Q: A glutamate on one strand of the target is held by both antibody chains in the starting model. What are the molecules?

A: The target is a nuclear transport factor 2 family protein from a Chloroflexota bacterium, and the binder is an antibody Fv. All structures and outcomes here are computed, with no experiment behind them.

Q: I have the sequences, numbered sequentially along each chain.

Target: MAPLEIDPPTAARAFADAYFNLLRRGADGSLVLSRDHWRLEEATRDTFRFSAREEDAPDLEVRLDDVERLVWDRLPRQQVRSQIRFVLVSGDLWTFSGAVDESALPDRAVAP

Starting Fv: VH: EVQLVESGGGLVQPGGSLRLSCAASGFPINVYSMHWVRQAPGKGLEWVASIKERWGMTYYADSVKGRFTISADTSKNTAYLQMNSLRAEDTAVYYCARLSVSPEYPIGLSYWGQGTLVTVSS VL: DIQMTQSPSSLSASVGDRVTITCRASQSISNTLAWYQQKPGKAPKLLIYSASTLQSGVPSRFSGSRSGTDFTLTISSLQPEDFATYYCQQYKSRRMTFGEGTKVEIK

A model of the two together, with the target as the first chain:
């Protein structure tokens, strides 16, 4: 599936109220965090803030100033899962996998 | 092939204004962050401003914030730097640059224009 | 902002010499450091990114390394075409900053 670059408002709508599994990798490929069940709590012009379903995990924030790309990958139909990836200027990568609200996303046939 | 061509430099008096252009070819400018980097004569490189046009986001160095405005026109595939209230310390060659990104990682400023000279002098 | 302290400001060396240029970051930047070469009247040219990865087309005599917040560009055997000014640059954040530059002159 061809990935599609999206903007922050589109990503916020696509997260909806669903839970996503998060994989964070550093620019060198090192695993920084792997933890499931994150939900978008707040999206502002400056930040996305996520909460974990597990009460003992602190909220995570990503500052949009540090993000170079937001990318959506539509997975094969049989899997019904998608990824929303934050590609940071540093090369760090935050990959959220889950059931994206596809009604928020543009038709990929029209996108570049 | 990726190309960046700056224009619009020249001589201007302190307090004056000048608009620089960066015409891009080989890629759509709304997909990548575009940057202005300047170099005063005999001095080093200084980042000035950046734009992520698709997101409507702009960024400025503290030294130019409030005086310079970066913008882009996707239909002309061109970025602009509007420079107002110019000072002698703004004298520099101004380069337009694009960050290269592999499918998953930034690589650095791989593409630069030739530069355009701005001289602010009485 | 992250300050990049580059040294030396200039050096003179002979063809064939090993040349070492250093940069120190004012805070941790992981591997998010690039090295550029600039010849008079030309735009900078990217040599190394991610602290140690050579850009395509860059001769293997160039290398980069990191120890904590200290970064090193090494030219293992200086060639006449390496006469230039070199800059380090952090890109940990969009507010990128450059070192002051090192002018390499051939004796």
């Amino acid at each position: 599936m061809a990935p599609l670059e999206i903007d922050p408002p589109t990503a916020a709508r696509a997260f909806a109220d669903a839970y996503f599994n998060l994989l964070r990798r550093g620019a060198d490929g090192s695993l920084v965090l792997s933890r499931d069940h994150w939900r978008l709590e707040e999206a502002t012009r400056d930040t996305f803030r996520f909460s974990a379903r597990e009460e003992d995990a602190p909220d995570l924030e990503v500052r949009l100033d540090d993000v170079e790309r937001l990318v959506w990958d539509r997975l094969p139909r049989q899997q019904v899962r998608s990824q929303i990836r934050f590609v940071l200027v540093s090369g760090d990568l935050w990959t959220f996998s889950g059931a994206v609200d596809e009604s928020a996303l543009p038709d990929r046939a029209v996108a570049p | 092939e990726v190309q960046l061509v700056e224009s619009g430099g020249g001589l201007v008096q302190p307090g004056g204004s000048l608009r620089l252009s960066c015409a891009a070819s080989g890629f759509p400018i709304n997909v990548y962050s575009m940057h202005w980097v300047r170099q005063a004569p005999g001095k080093g490189l200084e980042w000035v401003a950046s734009i992520k046009e698709r997101w409507g986001m702009t960024y400025y160095a503290d030294s130019v914030k409030g005086r310079f405005t970066i913008s882009a026109d996707t239909s002309k595939n061109t970025a602009y730097l509007q420079m107002n209230s110019l000072r002698a310390e703004d004298t520099a060659v101004y380069y337009c640059a694009r960050l290269s990104v592999s499918p998953e990682y930034p690589i650095g400023l791989s593409y630069w224009g030739q530069g355009t000279l701005v001289t602010v002098s009485s | 902002d992250i300050q990049m302290t580059q040294s030396p400001s200039s050096l003179s060396a002979s063809v064939g010499d090993r040349v070492t240029i250093t940069c120190r970051a004012s805070q941790s930047i992981s591997n998010t450091l690039a090295w550029y070469q600039q010849k008079p009247g030309k735009a900078p040219k990217l040599l190394i990114y991610s602290a140690s990865t050579l850009q395509s087309g860059v001769p293997s005599r160039f290398s980069g390394s990191r120890s904590g917040t200290d970064f090193t560009l090494t030219i293992s055997s200086l060639q006449p075409e390496d006469f230039a000014t070199y800059y380090c640059q952090q890109y940990k954040s969009r507010r990128m900053t450059f070192g002051e530059g090192t002018k390499v002159e051939i004796k």

That glutamate is target Glu68, and the starting Fv is our template. Light-chain Asn31, in CDR-L1, grazes target Asp28. Would Asn31→Leu make the complex more or less stable?

A: Less stable, by prediction. No reliable pose emerges, and so faint an original contact hardly explains why.

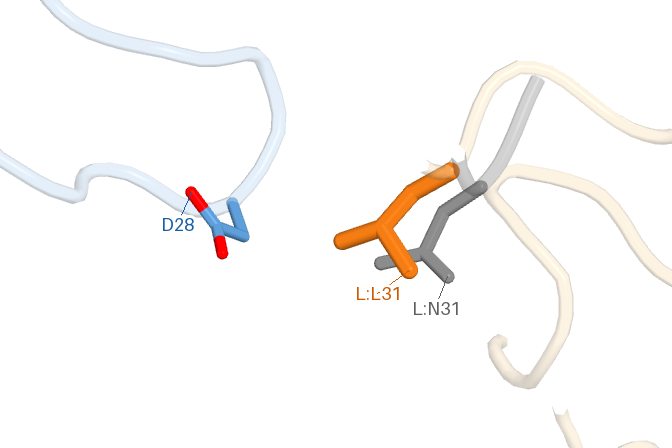
Light-chain Asn31→Leu beside target Asp28, with the old side chain gray, the new one orange and target residues blue. Here and below, any dashes link polar atoms that lie close in one sampled model; only those that persist from model to model count as bonds in the text.

Q: Light-chain Arg94, in CDR-L3, salt-bridges target Glu68 and hydrogen-bonds to the backbone of target Asp65 and Val67. Does Arg94→His, together with light-chain Asn31→Leu, cost us predicted binding?

A: Yes, binding is predicted to fall, and the pose is uncertain. Histidine is shorter and mostly neutral, but Asn31→Leu already fares worse alone, so its share is unknown.

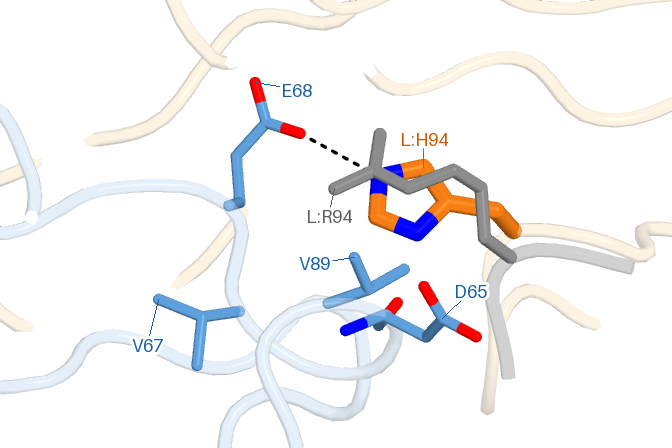
Light-chain Arg94→His with target Asp65, Val67, Glu68 and Val89.

Q: Light-chain Thr32, in CDR-L1, rests against target Ser90. Does Thr32→Leu compromise recognition?

A: Yes, predicted recognition suffers. The model cannot place the complex confidently; leucine may be too bulky or greasy beside this loop serine.

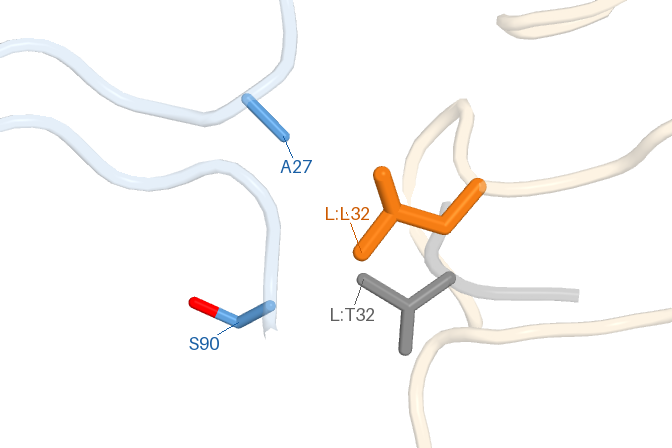
Light-chain Thr32→Leu with target Ala27 and Ser90.

Q: Heavy-chain Lys52, in CDR-H2, salt-bridges target Glu5 and hydrogen-bonds to the target's Glu68 backbone. Heavy-chain Tyr105, in CDR-H3, lies against target Ala27. Would Lys52→Leu with Tyr105→Thr be expected to raise or lower binding?

A: Lower it, most likely, with no dependable pose predicted. Losing either lysine's charge or tyrosine's broad ring could be responsible.

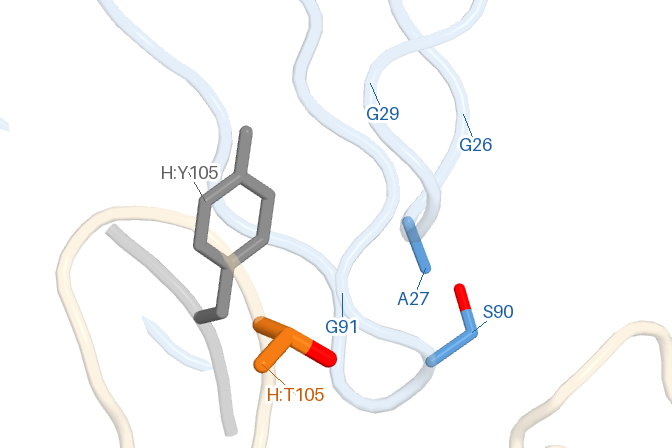
Heavy-chain Tyr105→Thr, laid onto the template's pose, near target Ala27, Ser90 and Gly91.

Q: Light-chain Tyr91, in CDR-L3, just brushes target Val89 and Ser90. Does Tyr91→Arg improve complementarity?

A: No, predicted binding worsens and the docking is unresolved. Those slight contacts explain little, though the ring may support the antibody's own loops.

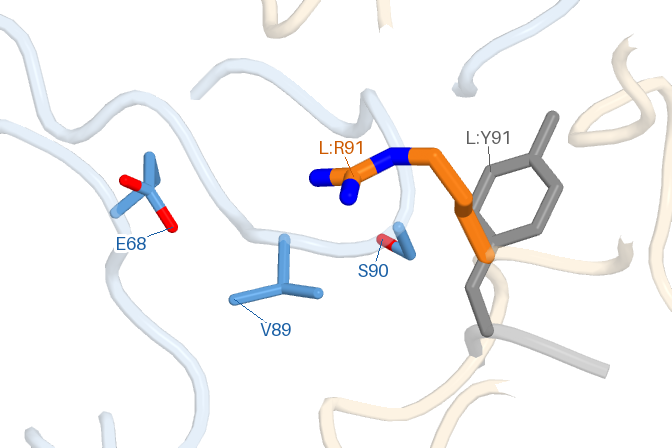
Light-chain Tyr91→Arg with target Glu68, Val89 and Ser90.

Q: Suppose heavy-chain Tyr105→His, at the contact with target Ala27, accompanies light-chain Arg94→Asp, at the bridge to target Glu68. Is the complex more or less stable?

A: Less stable in the model, which finds no convincing pose. Aspartate would plausibly repel the target's acidic stretch, although the edits are not separated.

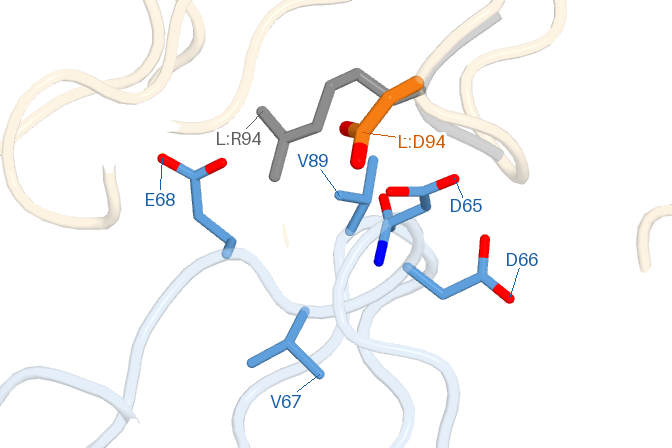
Light-chain Arg94→Asp, laid onto the template's pose, near target Asp65, Asp66 and Glu68.

Q: Heavy-chain Leu99, in CDR-H3, presses against target Glu68. Do Leu99→Arg and heavy-chain Lys52→Gly, at the bridge to target Glu5, cost us modelled binding?

A: Yes, a loss is predicted, without a trustworthy pose. Glycine cannot replace lysine's side-chain bonds, and arginine may fit poorly despite the nearby acid.

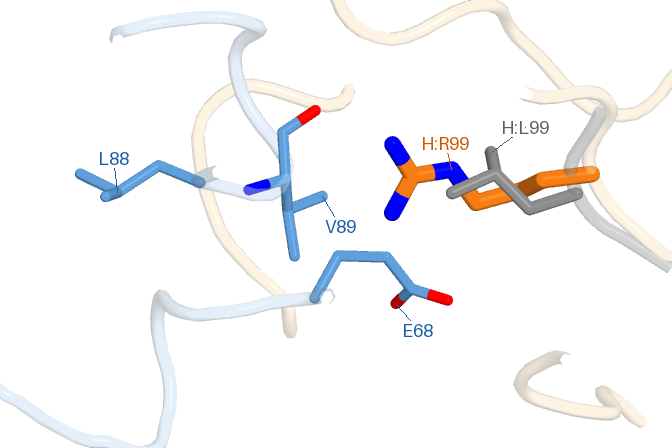
Heavy-chain Leu99→Arg, laid onto the template's pose, with target Glu68, Leu88 and Val89.

Q: Does heavy-chain Leu99→Ser alone, at that same contact with target Glu68, compromise recognition?

A: Yes, computed recognition declines. The pose is doubtful, but serine is probably too small to reproduce leucine's packing.

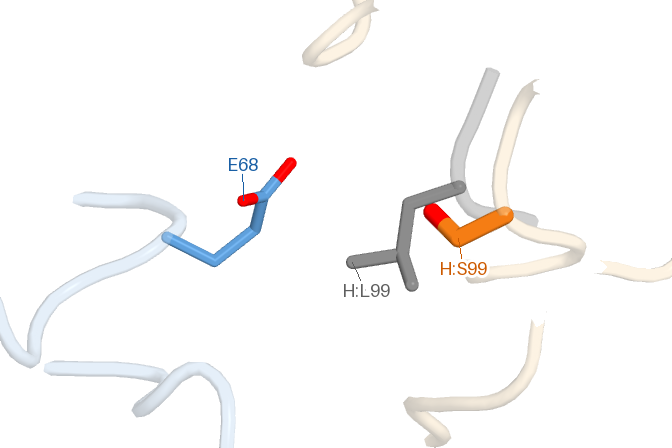
Heavy-chain Leu99→Ser beside target Glu68.

Q: Heavy-chain Trp55, in CDR-H2, covers target Asp7, Pro8, Val67, Arg69 and Leu70. Would Trp55→Lys, with light-chain Arg94→Glu at the bridge to target Glu68, raise or lower predicted binding?

A: Lower it, the prediction suggests, and no firm pose results. Either edit might suffice: one removes a wide aromatic surface, and the other sets acid against acid.

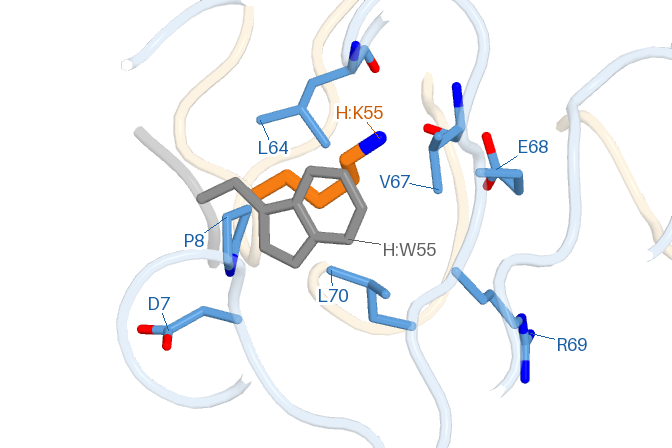
Heavy-chain Trp55→Lys, laid onto the template's pose, among target Asp7, Pro8, Val67, Arg69 and Leu70.

Q: Heavy-chain Arg54, in CDR-H2, forms a salt bridge with target Glu5. Does Arg54→Tyr improve complementarity?

A: Yes, predicted binding improves, and this becomes the template. Tyrosine lies along target Glu5, Ile6 and Asp7. Broad contact with that loop apparently outweighs the ion pair, perhaps because heavy-chain Lys52 can also pair with Glu5.

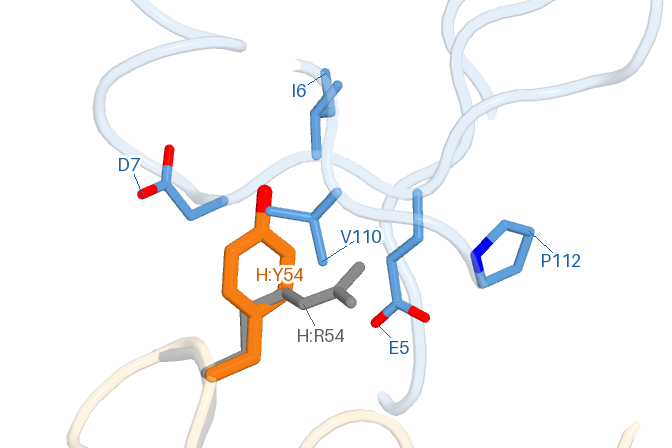
Heavy-chain Arg54→Tyr with target Glu5, Ile6 and Asp7.

Q: In CDR-H3, heavy-chain Ser102 has no lasting target contact, while heavy-chain Pro106 now sits against target Glu68, Val87 and Val89. Would Ser102→Thr with Pro106→Val make the complex more or less stable?

A: More stable, by prediction, so both join the template. The threonine skims target Arg69 and Val87, while the valine keeps target Glu68 and Val89. Heavy-chain Val101 gains packing against target Arg69, and heavy-chain Glu104 against target Leu93. Heavy-chain Ser33 loses its backbone hydrogen bond to target Glu68, and heavy-chain Tyr105 leaves target Gly91. The loop seems to resettle on the strands, though neither edit can be credited alone.

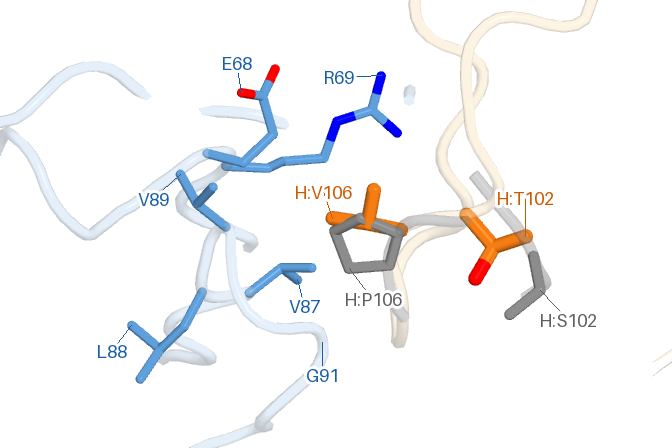
Heavy-chain Pro106→Val and Ser102→Thr with target Glu68, Arg69, Val87 and Val89.

Q: Heavy-chain Leu99 and Val106 both touch target Glu68, and the valine also meets target Val89. Do Leu99→Arg and Val106→Glu cost us predicted binding?

A: Yes, modelled binding drops, so the template stays. The arginine contacts target Val89 and hydrogen-bonds to its backbone, but the new glutamate finds no steady partner. Light-chain Arg94 gains packing against target Asp65, and heavy-chain Lys52 escapes the like charge of target Arg69. Presumably these gains cannot repay the lost nonpolar packing around target Glu68.

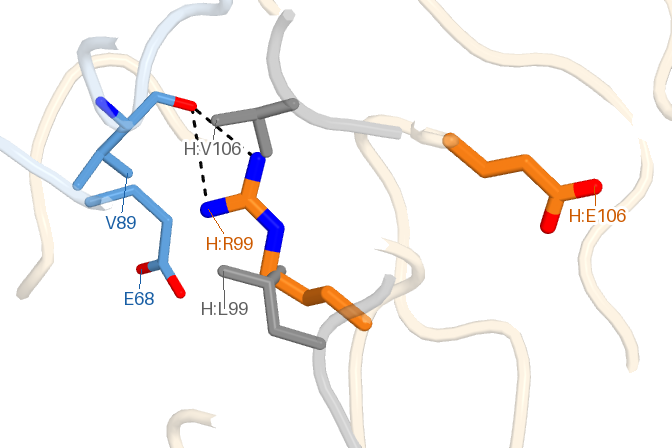
Heavy-chain Val106→Glu and Leu99→Arg near target Glu68 and Val89, with the old binder laid onto the new pose.

Q: Does light-chain Thr32→Ser, at the contact with target Ser90, compromise recognition?

A: No, predicted recognition improves, and the edit enters the template. Serine still touches target Ser90 and adds a hydrogen bond to its backbone, although heavy-chain Val106 slips off target Val89. Given leucine's result here, a small polar side chain probably approaches this loop best.

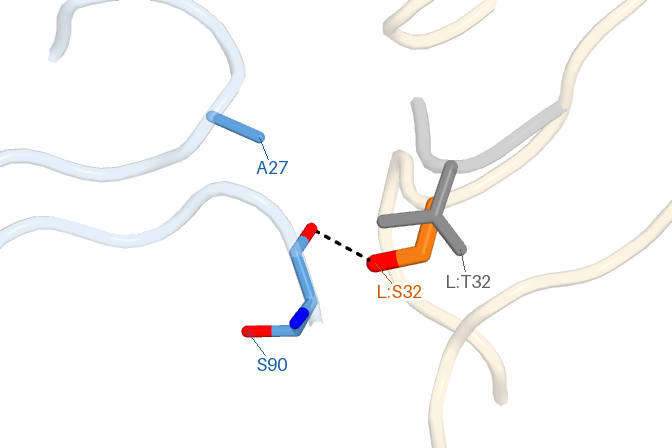
Light-chain Thr32→Ser with target Ala27 and Ser90.

Q: Heavy-chain Val31, in CDR-H1, lightly touches target Glu5 and Arg69. Heavy-chain Met57, in CDR-H2, leans on target Leu64. Would Val31→Asp with Met57→Arg be expected to raise or lower binding?

A: Raise it, by prediction, and both are kept. The aspartate's backbone hydrogen-bonds to target Arg69. The new arginine retains target Leu64 and hydrogen-bonds to the backbone of target Arg45, despite their like charges. Heavy-chain Trp55 loses packing against target Glu68. The added hydrogen bonds may explain the gain, but each edit's share is unknown.

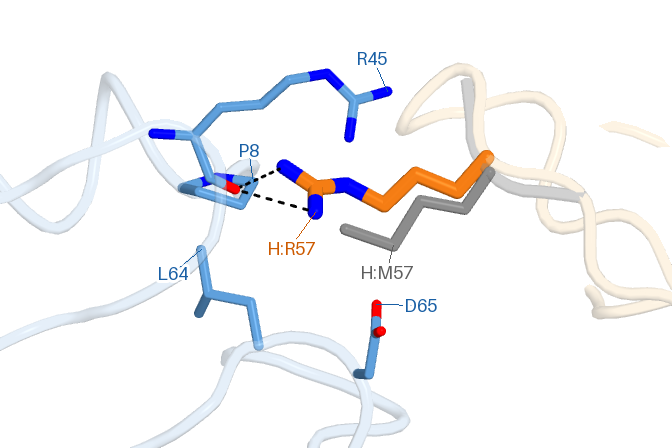
Heavy-chain Met57→Arg with target Pro8, Arg45, Leu64 and Asp65.

Q: Which design comes out best overall?

A: This latest template, which has a confidently modelled interface and far better predicted binding than the start. It carries heavy-chain Val31→Asp, Arg54→Tyr, Met57→Arg, Ser102→Thr and Pro106→Val, plus light-chain Thr32→Ser.

Final Fv: VH: EVQLVESGGGLVQPGGSLRLSCAASGFPINDYSMHWVRQAPGKGLEWVASIKEYWGRTYYADSVKGRFTISADTSKNTAYLQMNSLRAEDTAVYYCARLSVTPEYVIGLSYWGQGTLVTVSS VL: DIQMTQSPSSLSASVGDRVTITCRASQSISNSLAWYQQKPGKAPKLLIYSASTLQSGVPSRFSGSRSGTDFTLTISSLQPEDFATYYCQQYKSRRMTFGEGTKVEIK

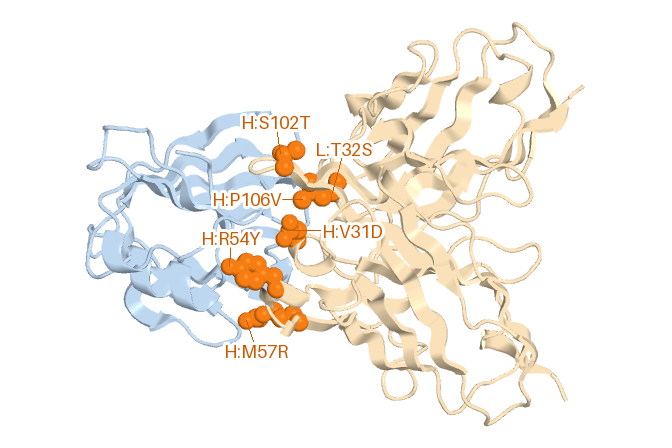
The whole final complex, with the target pale blue, the binder pale orange and side chains that differ from the start as orange spheres.

Q: What does this target want from a binder?

A: The predictions favor surrounding target Glu68 with complementary groups: a salt bridge from light-chain Arg94, hydrogen bonds from heavy-chain Ser33 and Lys52, and nonpolar packing from heavy-chain Leu99 and Val106. They favor aromatics at heavy-chain 54 and 55 along the target's Glu5 to Pro8 stretch, and a small hydroxyl side chain at light-chain 32 beside target Ser90. At the edges, heavy-chain Asp31 and Arg57 add hydrogen bonds, and heavy-chain Glu104 salt-bridges target Arg85.

They disfavor leucine at light-chain 31 or 32, arginine at light-chain 91 and serine at heavy-chain 99. Charges at heavy-chain 99 and 106 also look unwise, as does replacing light-chain Arg94 or heavy-chain Lys52, Trp55 or Tyr105, though that evidence comes only from paired edits.